Side-chain replacements in a minibinder against a DUF4892 protein

The target was a DUF4892 domain-containing protein from Gammaproteobacteria. Its site comprised two helical stretches and their adjoining loops, where a 66-residue, three-helix minibinder docked through its first two helices.

Target sequence: MRSSAGGVHWSLLAVLLLMTLQARAEPPHTLLETLDASPHMQQVSHSSDAVIEHEIGLGAMQKIRGSWRFKGSERVTGERVRYTWQVRDGFTSNEVLDGLEAQLNSEGVLFACEGRSCGQGVQWANRVFGERVLYGRDDLQRYRVYDLADADQSYRLVLFSSARTADRQYLHAELYRIVTP

Starting binder: MPPSSDAAAWLAFLRRLLAAARNGKDPRQRRFYYFLAQGAARTIRRRFGDEGTDDLDRLWQEFAQQ

In silico complex, binder last:
Amino acid sequence: MRSSAGGVHWSLLAVLLLMTLQARAEPPHTLLETLDASPHMQQVSHSSDAVIEHEIGLGAMQKIRGSWRFKGSERVTGERVRYTWQVRDGFTSNEVLDGLEAQLNSEGVLFACEGRSCGQGVQWANRVFGERVLYGRDDLQRYRVYDLADADQSYRLVLFSSARTADRQYLHAELYRIVTP
Amino acid sequence: MPPSSDAAAWLAFLRRLLAAARNGKDPRQRRFYYFLAQGAARTIRRRFGDEGTDDLDRLWQEFAQQ
């Protein structure tokens, strides 16, 4: 029981761990794989593909001059992995999103919105993500985009949580590994 | 730490989840982090087998002993 953990030794280990952990400790796909393995998450869909000049919304979905558009966006090229889960067993999609966000660096948030300020949930479900199960109540939706880095790789993590009823709780995640031209 | 950097990264993640499950102020958050830790442990066993399992068992024992 002696490990007084030594304040001095702990400080040096903490510095070294932070350097290596920032490079490796939180690979973005680790979080998604962990959620997918949880007994309370039911996979609805999962896919991987390459994208070229794909638009990631950095603003609410609005109808502007007759067309649905993001108030702000960026275009990315790279590899994307997608998951859609139903959250089960009495958990809510917002609880899962909160827990996931506790594992992320809040300084990486590029955009966040909640509720009706995100726009219409039907547009997020059908137009943005193409997953009808994500359609829910406008006041319960949350949308997040994170800029993440890991070992010289640049990522975007896109998260959307929605709910209709206690039994219809959903989380959607897209992780993009950015390839710069 | 050994060159198996993927296993080390997963074990570091598990350690952080278990710390959150123990030290969080909100009981609902602690419960959520514990079930994430279960997912991480299942992933470690599945992907790394014996290499990851010895270290995983050690971490789990430390968590259980307080």

Every gain, loss or lack of change described here was estimated by computation rather than measured, as was every structure. Each step made replacements in the parent, meaning the best binder design up to that point.

1. Pro2→Glu, Trp10→Asp and Phe35→Gln were made together. Pro2, in a loop, had no lasting partner; Trp10 in helix 1 rested on target Thr30, and Phe35 in helix 2 lay against target Ser38, His40 and Phe91. The variant was predicted to bind far worse and could not be placed reliably. Removing two aromatic faces probably cost buried surface, though their shares could not be separated.

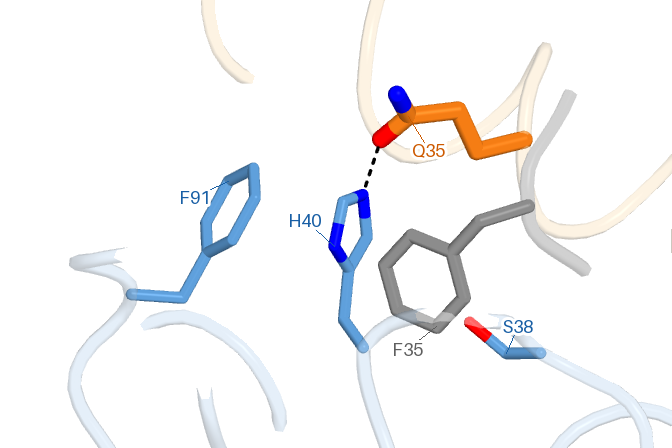
Phe35→Gln, with the old side chain gray, the new one orange, and target Ser38, His40 and Phe91 blue. Only one of the repeated predictions is pictured each time, with dashes for its possible hydrogen bonds; a bond that most other predictions lack is treated as absent in the text.

2. Arg31→Met changed a helix 2 residue that leaned on target Phe91. It scored below the parent, with no dependable binding mode. Methionine keeps a long flexible chain, so the missing feature may have been the guanidinium, which can stack on an aromatic ring and complement an acidic neighborhood.

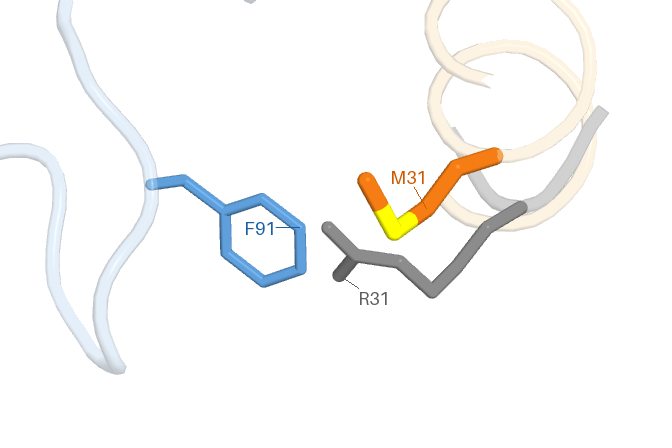
Arg31→Met beside target Phe91.

3. This step combined Phe13→Thr, Arg16→Lys and Phe35→Val. In helix 1, Phe13 covered target Thr30, Leu31 and Thr34, while Arg16 formed a salt bridge with target Glu26 and a hydrogen bond with target Gln103. Phe35 met the target loops at His40 and Phe91. The set was computed to be strongly unfavorable, and the docking became uncertain. Threonine and valine are short, β-branched and poor helix formers, and lysine is less able to bridge two partners; any of these could have contributed.

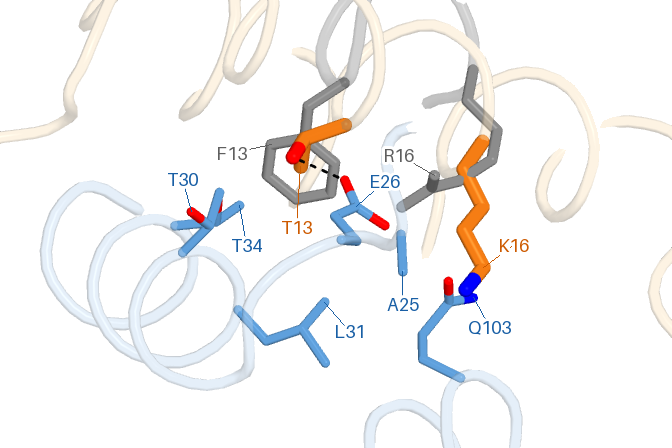
Phe13→Thr and Arg16→Lys with target Glu26, Thr30, Leu31, Thr34 and Gln103.

4. Phe13→Leu came with Gly39→Ala. Phe13 sat on the target's Thr30–Thr34 stretch, and Gly39 in helix 2 grazed target Thr34, Ala37 and Ser38. The variant was expected to be a weaker binder, and no convincing complex emerged. Leucine may have covered the surface less well than the ring, or the added methyl may have crowded a close approach between helices.

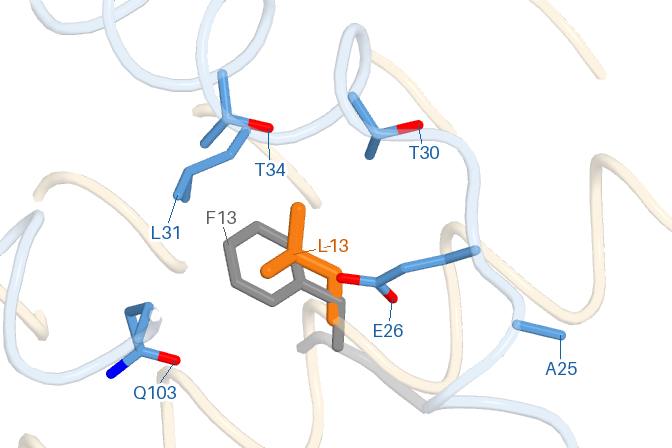
Phe13→Leu among target Glu26, Thr30, Leu31, Thr34 and Gln103.

5. Next came Ala9→Phe, Leu17→Phe and Phe35→Lys. In helix 1, Ala9 touched target Arg24 and Leu17 just reached target Gln103; Phe35 contacted target Ser38, His40 and Phe91. This design scored far below the parent. With no trustworthy placement, extra bulk on helix 1 and a positive charge near target His40 both remained possible causes.

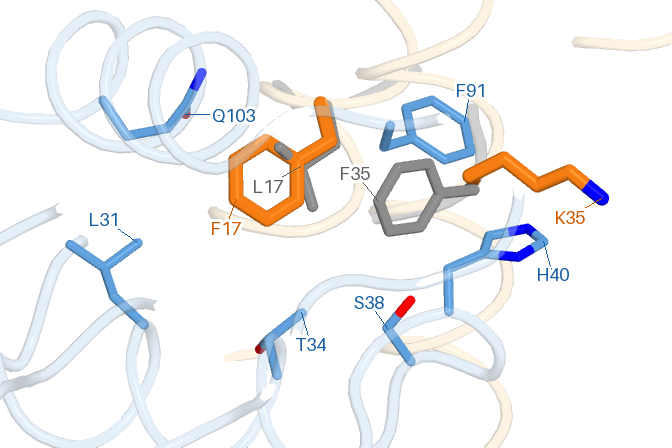
Phe35→Lys and Leu17→Phe overlaid on the parent's pose, with target Leu31, Thr34, Ser38, His40, Phe91 and Gln103.

6. Tyr33→Gln replaced a helix 2 ring that lay against target Gln103. The variant was predicted to bind better and became the parent. Gln33 hydrogen-bonded to target Gln103 and to the backbone of target Gly99. A flexible amide, able to donate and accept, apparently suited this polar patch better than a ring did.

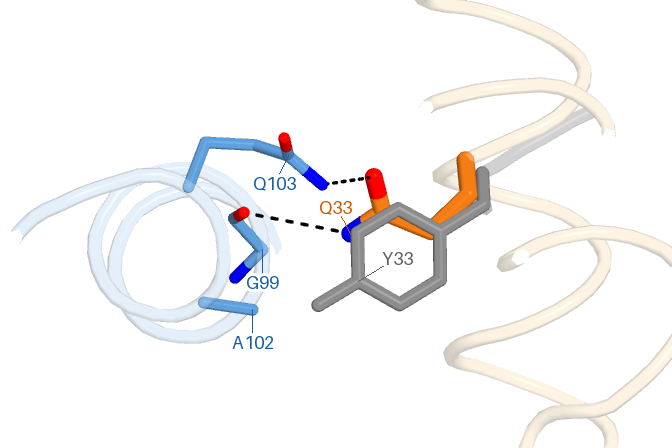
Tyr33→Gln facing target Gly99, Ala102 and Gln103.

7. Asp6→Pro was paired with Arg47→Lys. Asp6, early in helix 1, made no consistent contact, whereas Arg47 in helix 2 formed a salt bridge with target Glu33. The pair was computed to be favorable, and both were carried forward. Lys47 kept the bridge and Pro6 stayed off the interface, so the contacts did not explain the gain. Proline is often comfortable at the start of a helix, which may have helped.

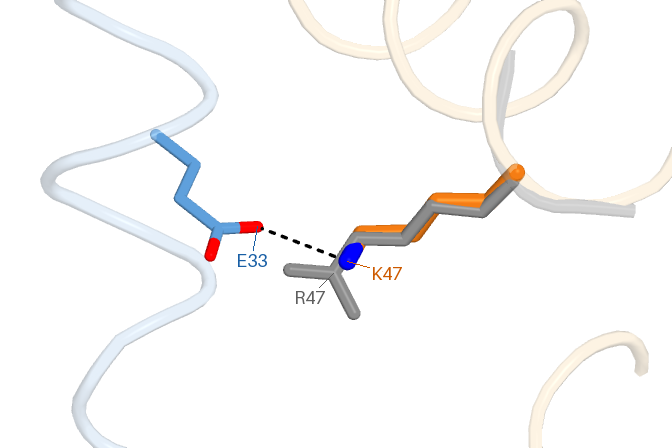
Arg47→Lys opposite target Glu33.

8. Leu17→Phe, Gln33→Thr and Lys47→Arg were tried together. In this parent Leu17 rested on target Gln103, Gln33 bonded to target Gly99 and Gln103, and Lys47 paired with target Glu33. The variant was expected to be a much weaker binder, and its position on the target was unresolved. Threonine was perhaps too short to replace the glutamine bonds, and the new ring may have added strain. Arginine at 47 had already been compatible with docking.

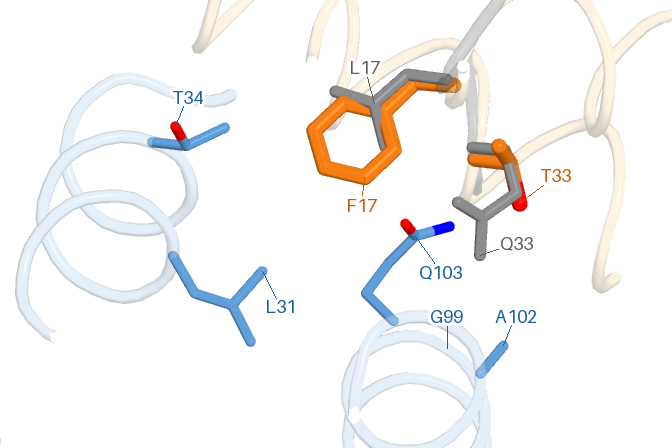
Leu17→Phe and Gln33→Thr overlaid on the parent's pose, with target Leu31, Thr34, Gly99, Ala102 and Gln103.

9. Arg28→Pro and Lys47→Leu altered opposite ends of helix 2, where the old residues formed salt bridges with target Glu95 and Glu33, respectively. Binding was predicted to be far worse. Neither new residue held a contact, and the binder shifted: Leu17 left target Gln103, Gln33 lost its bond to target Gly99, and the Phe35 backbone lost one to target Ser38. The bridges may have kept the helix in register, although proline could also have altered its backbone.

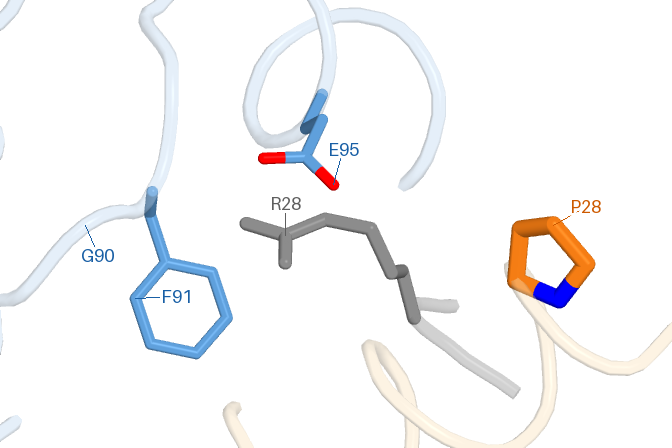
Arg28→Pro near target Gly90, Phe91 and Glu95.

10. Phe13→Ile accompanied Arg28→Glu. Phe13 then contacted target Glu26, Thr30 and Thr34, and Arg28 paired with target Glu95. The variant scored below the parent. Ile13 only skimmed the surface, and Glu28 had no stable partner. The binder moved, bringing its Trp10, Phe32 and Phe35 against target Glu33, Leu100 and Leu35, respectively, but losing the Leu17 contact and the Gln33 bond to target Gly99. The new packing seemingly could not offset a missing ring, a reversed charge, or both.

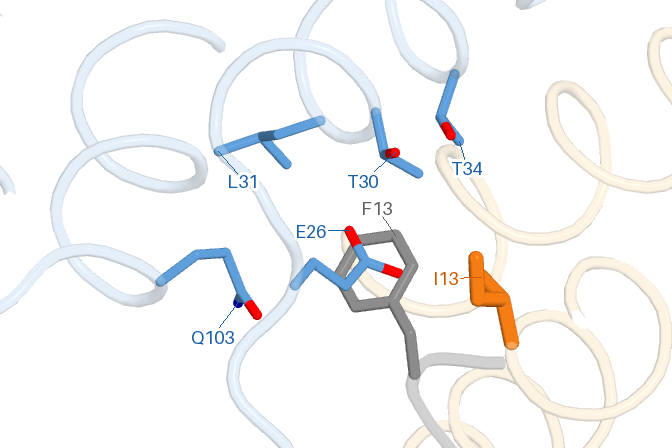
Phe13→Ile with target Glu26, Thr30, Leu31, Thr34 and Gln103.

11. This step made Phe35→Asp, Thr43→Val and Gln61→Arg. Phe35 lay against target Pro39, His40 and Phe91, its backbone bonded to target Ser38. Thr43 in helix 2 brushed target Glu33, Thr34 and Ala37, and Gln61 in helix 3 was off the interface. The variant was expected to be a stronger binder, and all three replacements were kept. Asp35 still touched target Pro39 and His40 and added a hydrogen bond to the histidine, while binder Phe13 regained target Leu31. Contacts at 43 and 61 were unchanged. The new bond offered a plausible reason, but no variant isolated it.

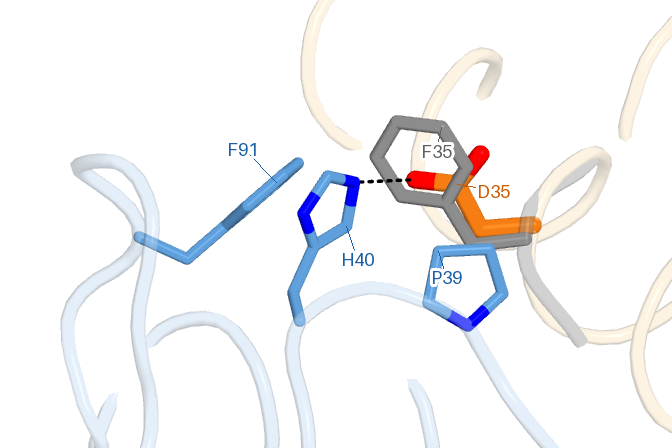
Phe35→Asp beside target Pro39, His40 and Phe91.

12. Leu17→Phe was made alone, where leucine rested on target Gln103. It was computed to be unfavorable. The ring kept that contact and reached target Leu31 and Thr34, and binder Arg16 gained a bond to the backbone of target Gln103. However, binder Phe13 lost target Thr34, suggesting that two rings a helical turn apart competed for one surface.

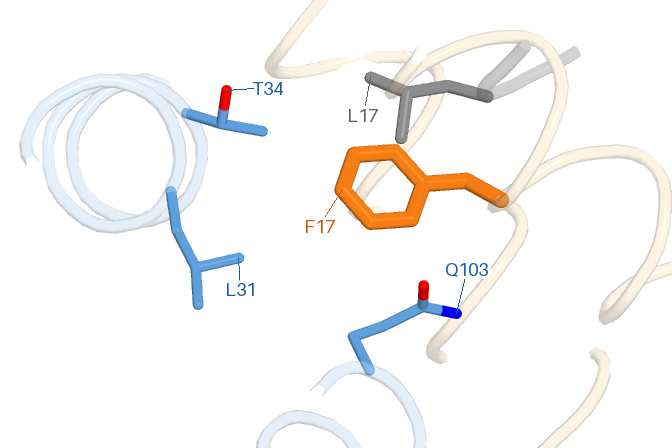
Leu17→Phe with target Leu31, Thr34 and Gln103.

13. Gln29→Phe changed a helix 2 residue that hydrogen-bonded to the backbone of target Glu95 and Gly99 and touched target Asp98. The variant was predicted to bind much worse. Phe29 lay on target Gly99 and Ala102 without those bonds, and binder Arg16 lost its bond to target Gln103. Nonpolar contact was apparently a poor exchange for an amide that engaged the target's main chain.

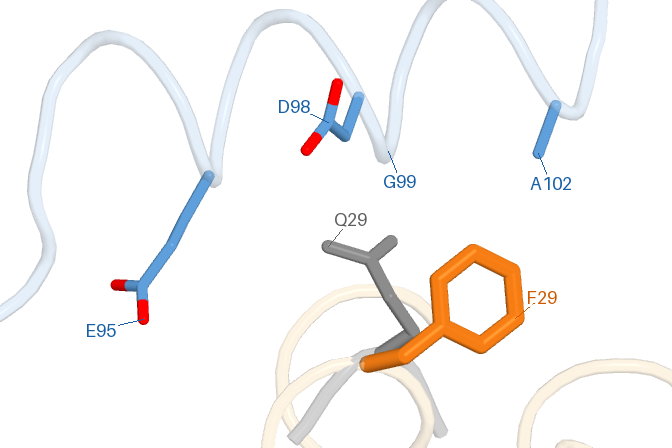
Gln29→Phe facing target Glu95, Asp98, Gly99 and Ala102.

14. Trp10→Asp, Leu17→Phe and Gln29→Phe were combined. The old residues met target Thr30, Gln103 and the Glu95–Gly99 turn, respectively. The design scored far below the parent. Asp10 hardly reached target Thr30, and both phenylalanines made the contacts they had made singly. Binder Val43 settled against target Glu33, but Phe13 lost target Thr34 and Arg16 lost its salt bridge to target Glu26. Since Gln29→Phe alone had caused a large drop, this said little about position 10.

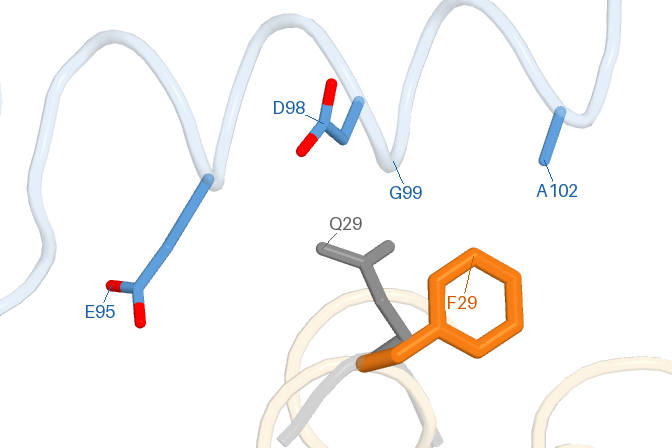
Gln29→Phe shown with target Glu95, Asp98, Gly99 and Ala102.

15. Trp10→Asp and Leu17→Phe were joined by Gln38→Glu in helix 2; the old residues touched target Thr30, Gln103 and Pro39, respectively. The variant was predicted to bind worse. Asp10 and Glu38 kept only glancing contacts. Phe17 again spread onto target Leu31 and Thr34, and binder Arg16 bonded to the backbone of target Gln103, while binder Phe13 and Leu36 both lost target Thr34. The resemblance to step 12 suggested crowding by Phe17, leaving the cost of the two acids uncertain.

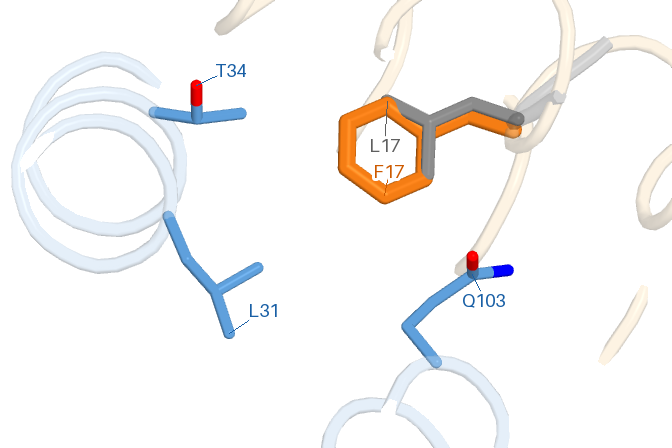
Leu17→Phe beside target Leu31, Thr34 and Gln103.

The best design came from step 11 and was predicted to bind far better than the start. It carried Asp6→Pro, Tyr33→Gln, Phe35→Asp, Thr43→Val, Arg47→Lys and Gln61→Arg.

Final binder: MPPSSPAAAWLAFLRRLLAAARNGKDPRQRRFQYDLAQGAARVIRRKFGDEGTDDLDRLWREFAQQ

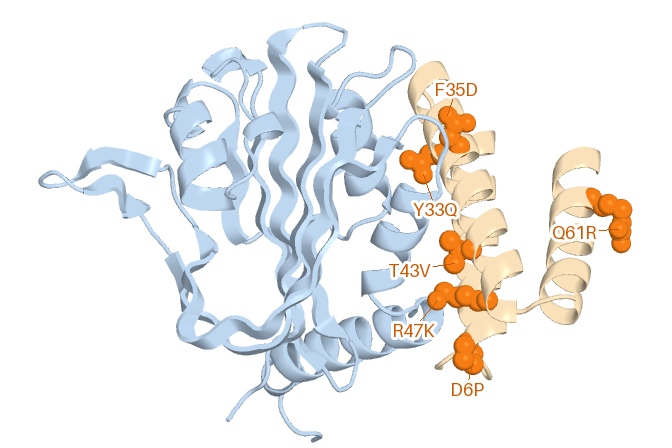
The final complex, with the target pale blue, the binder pale orange and side chains that differ from the start as orange spheres.

For this target, the predictions favored a nonpolar center ringed by polar contacts. In the center, binder Phe13 covered target Thr30, Leu31 and Thr34, flanked by Trp10 and a leucine at 17. Binder Phe32 lay on target Leu35, Phe91, Val96 and Gly99, and Leu36 on target Thr34 and Leu35, although neither was varied. Around them, the predictions favored glutamines at 29 and 33 for bonding to the target's Glu95–Gln103 helix, and arginine at 31 against target Phe91. The best design also held basic residues at 16, 28 and 47 opposite target Glu26, Glu95 and Glu33, and aspartate at 35 beside target His40, all tested only in combined replacements.

The clearest things to avoid were phenylalanine at 17 or 29 and methionine at 31. Designs that shrank Phe13 or gave up the salt bridges at the ends of helix 2 also scored lower. Touching more of the target did not help the prediction when existing packing or hydrogen bonds were lost in exchange.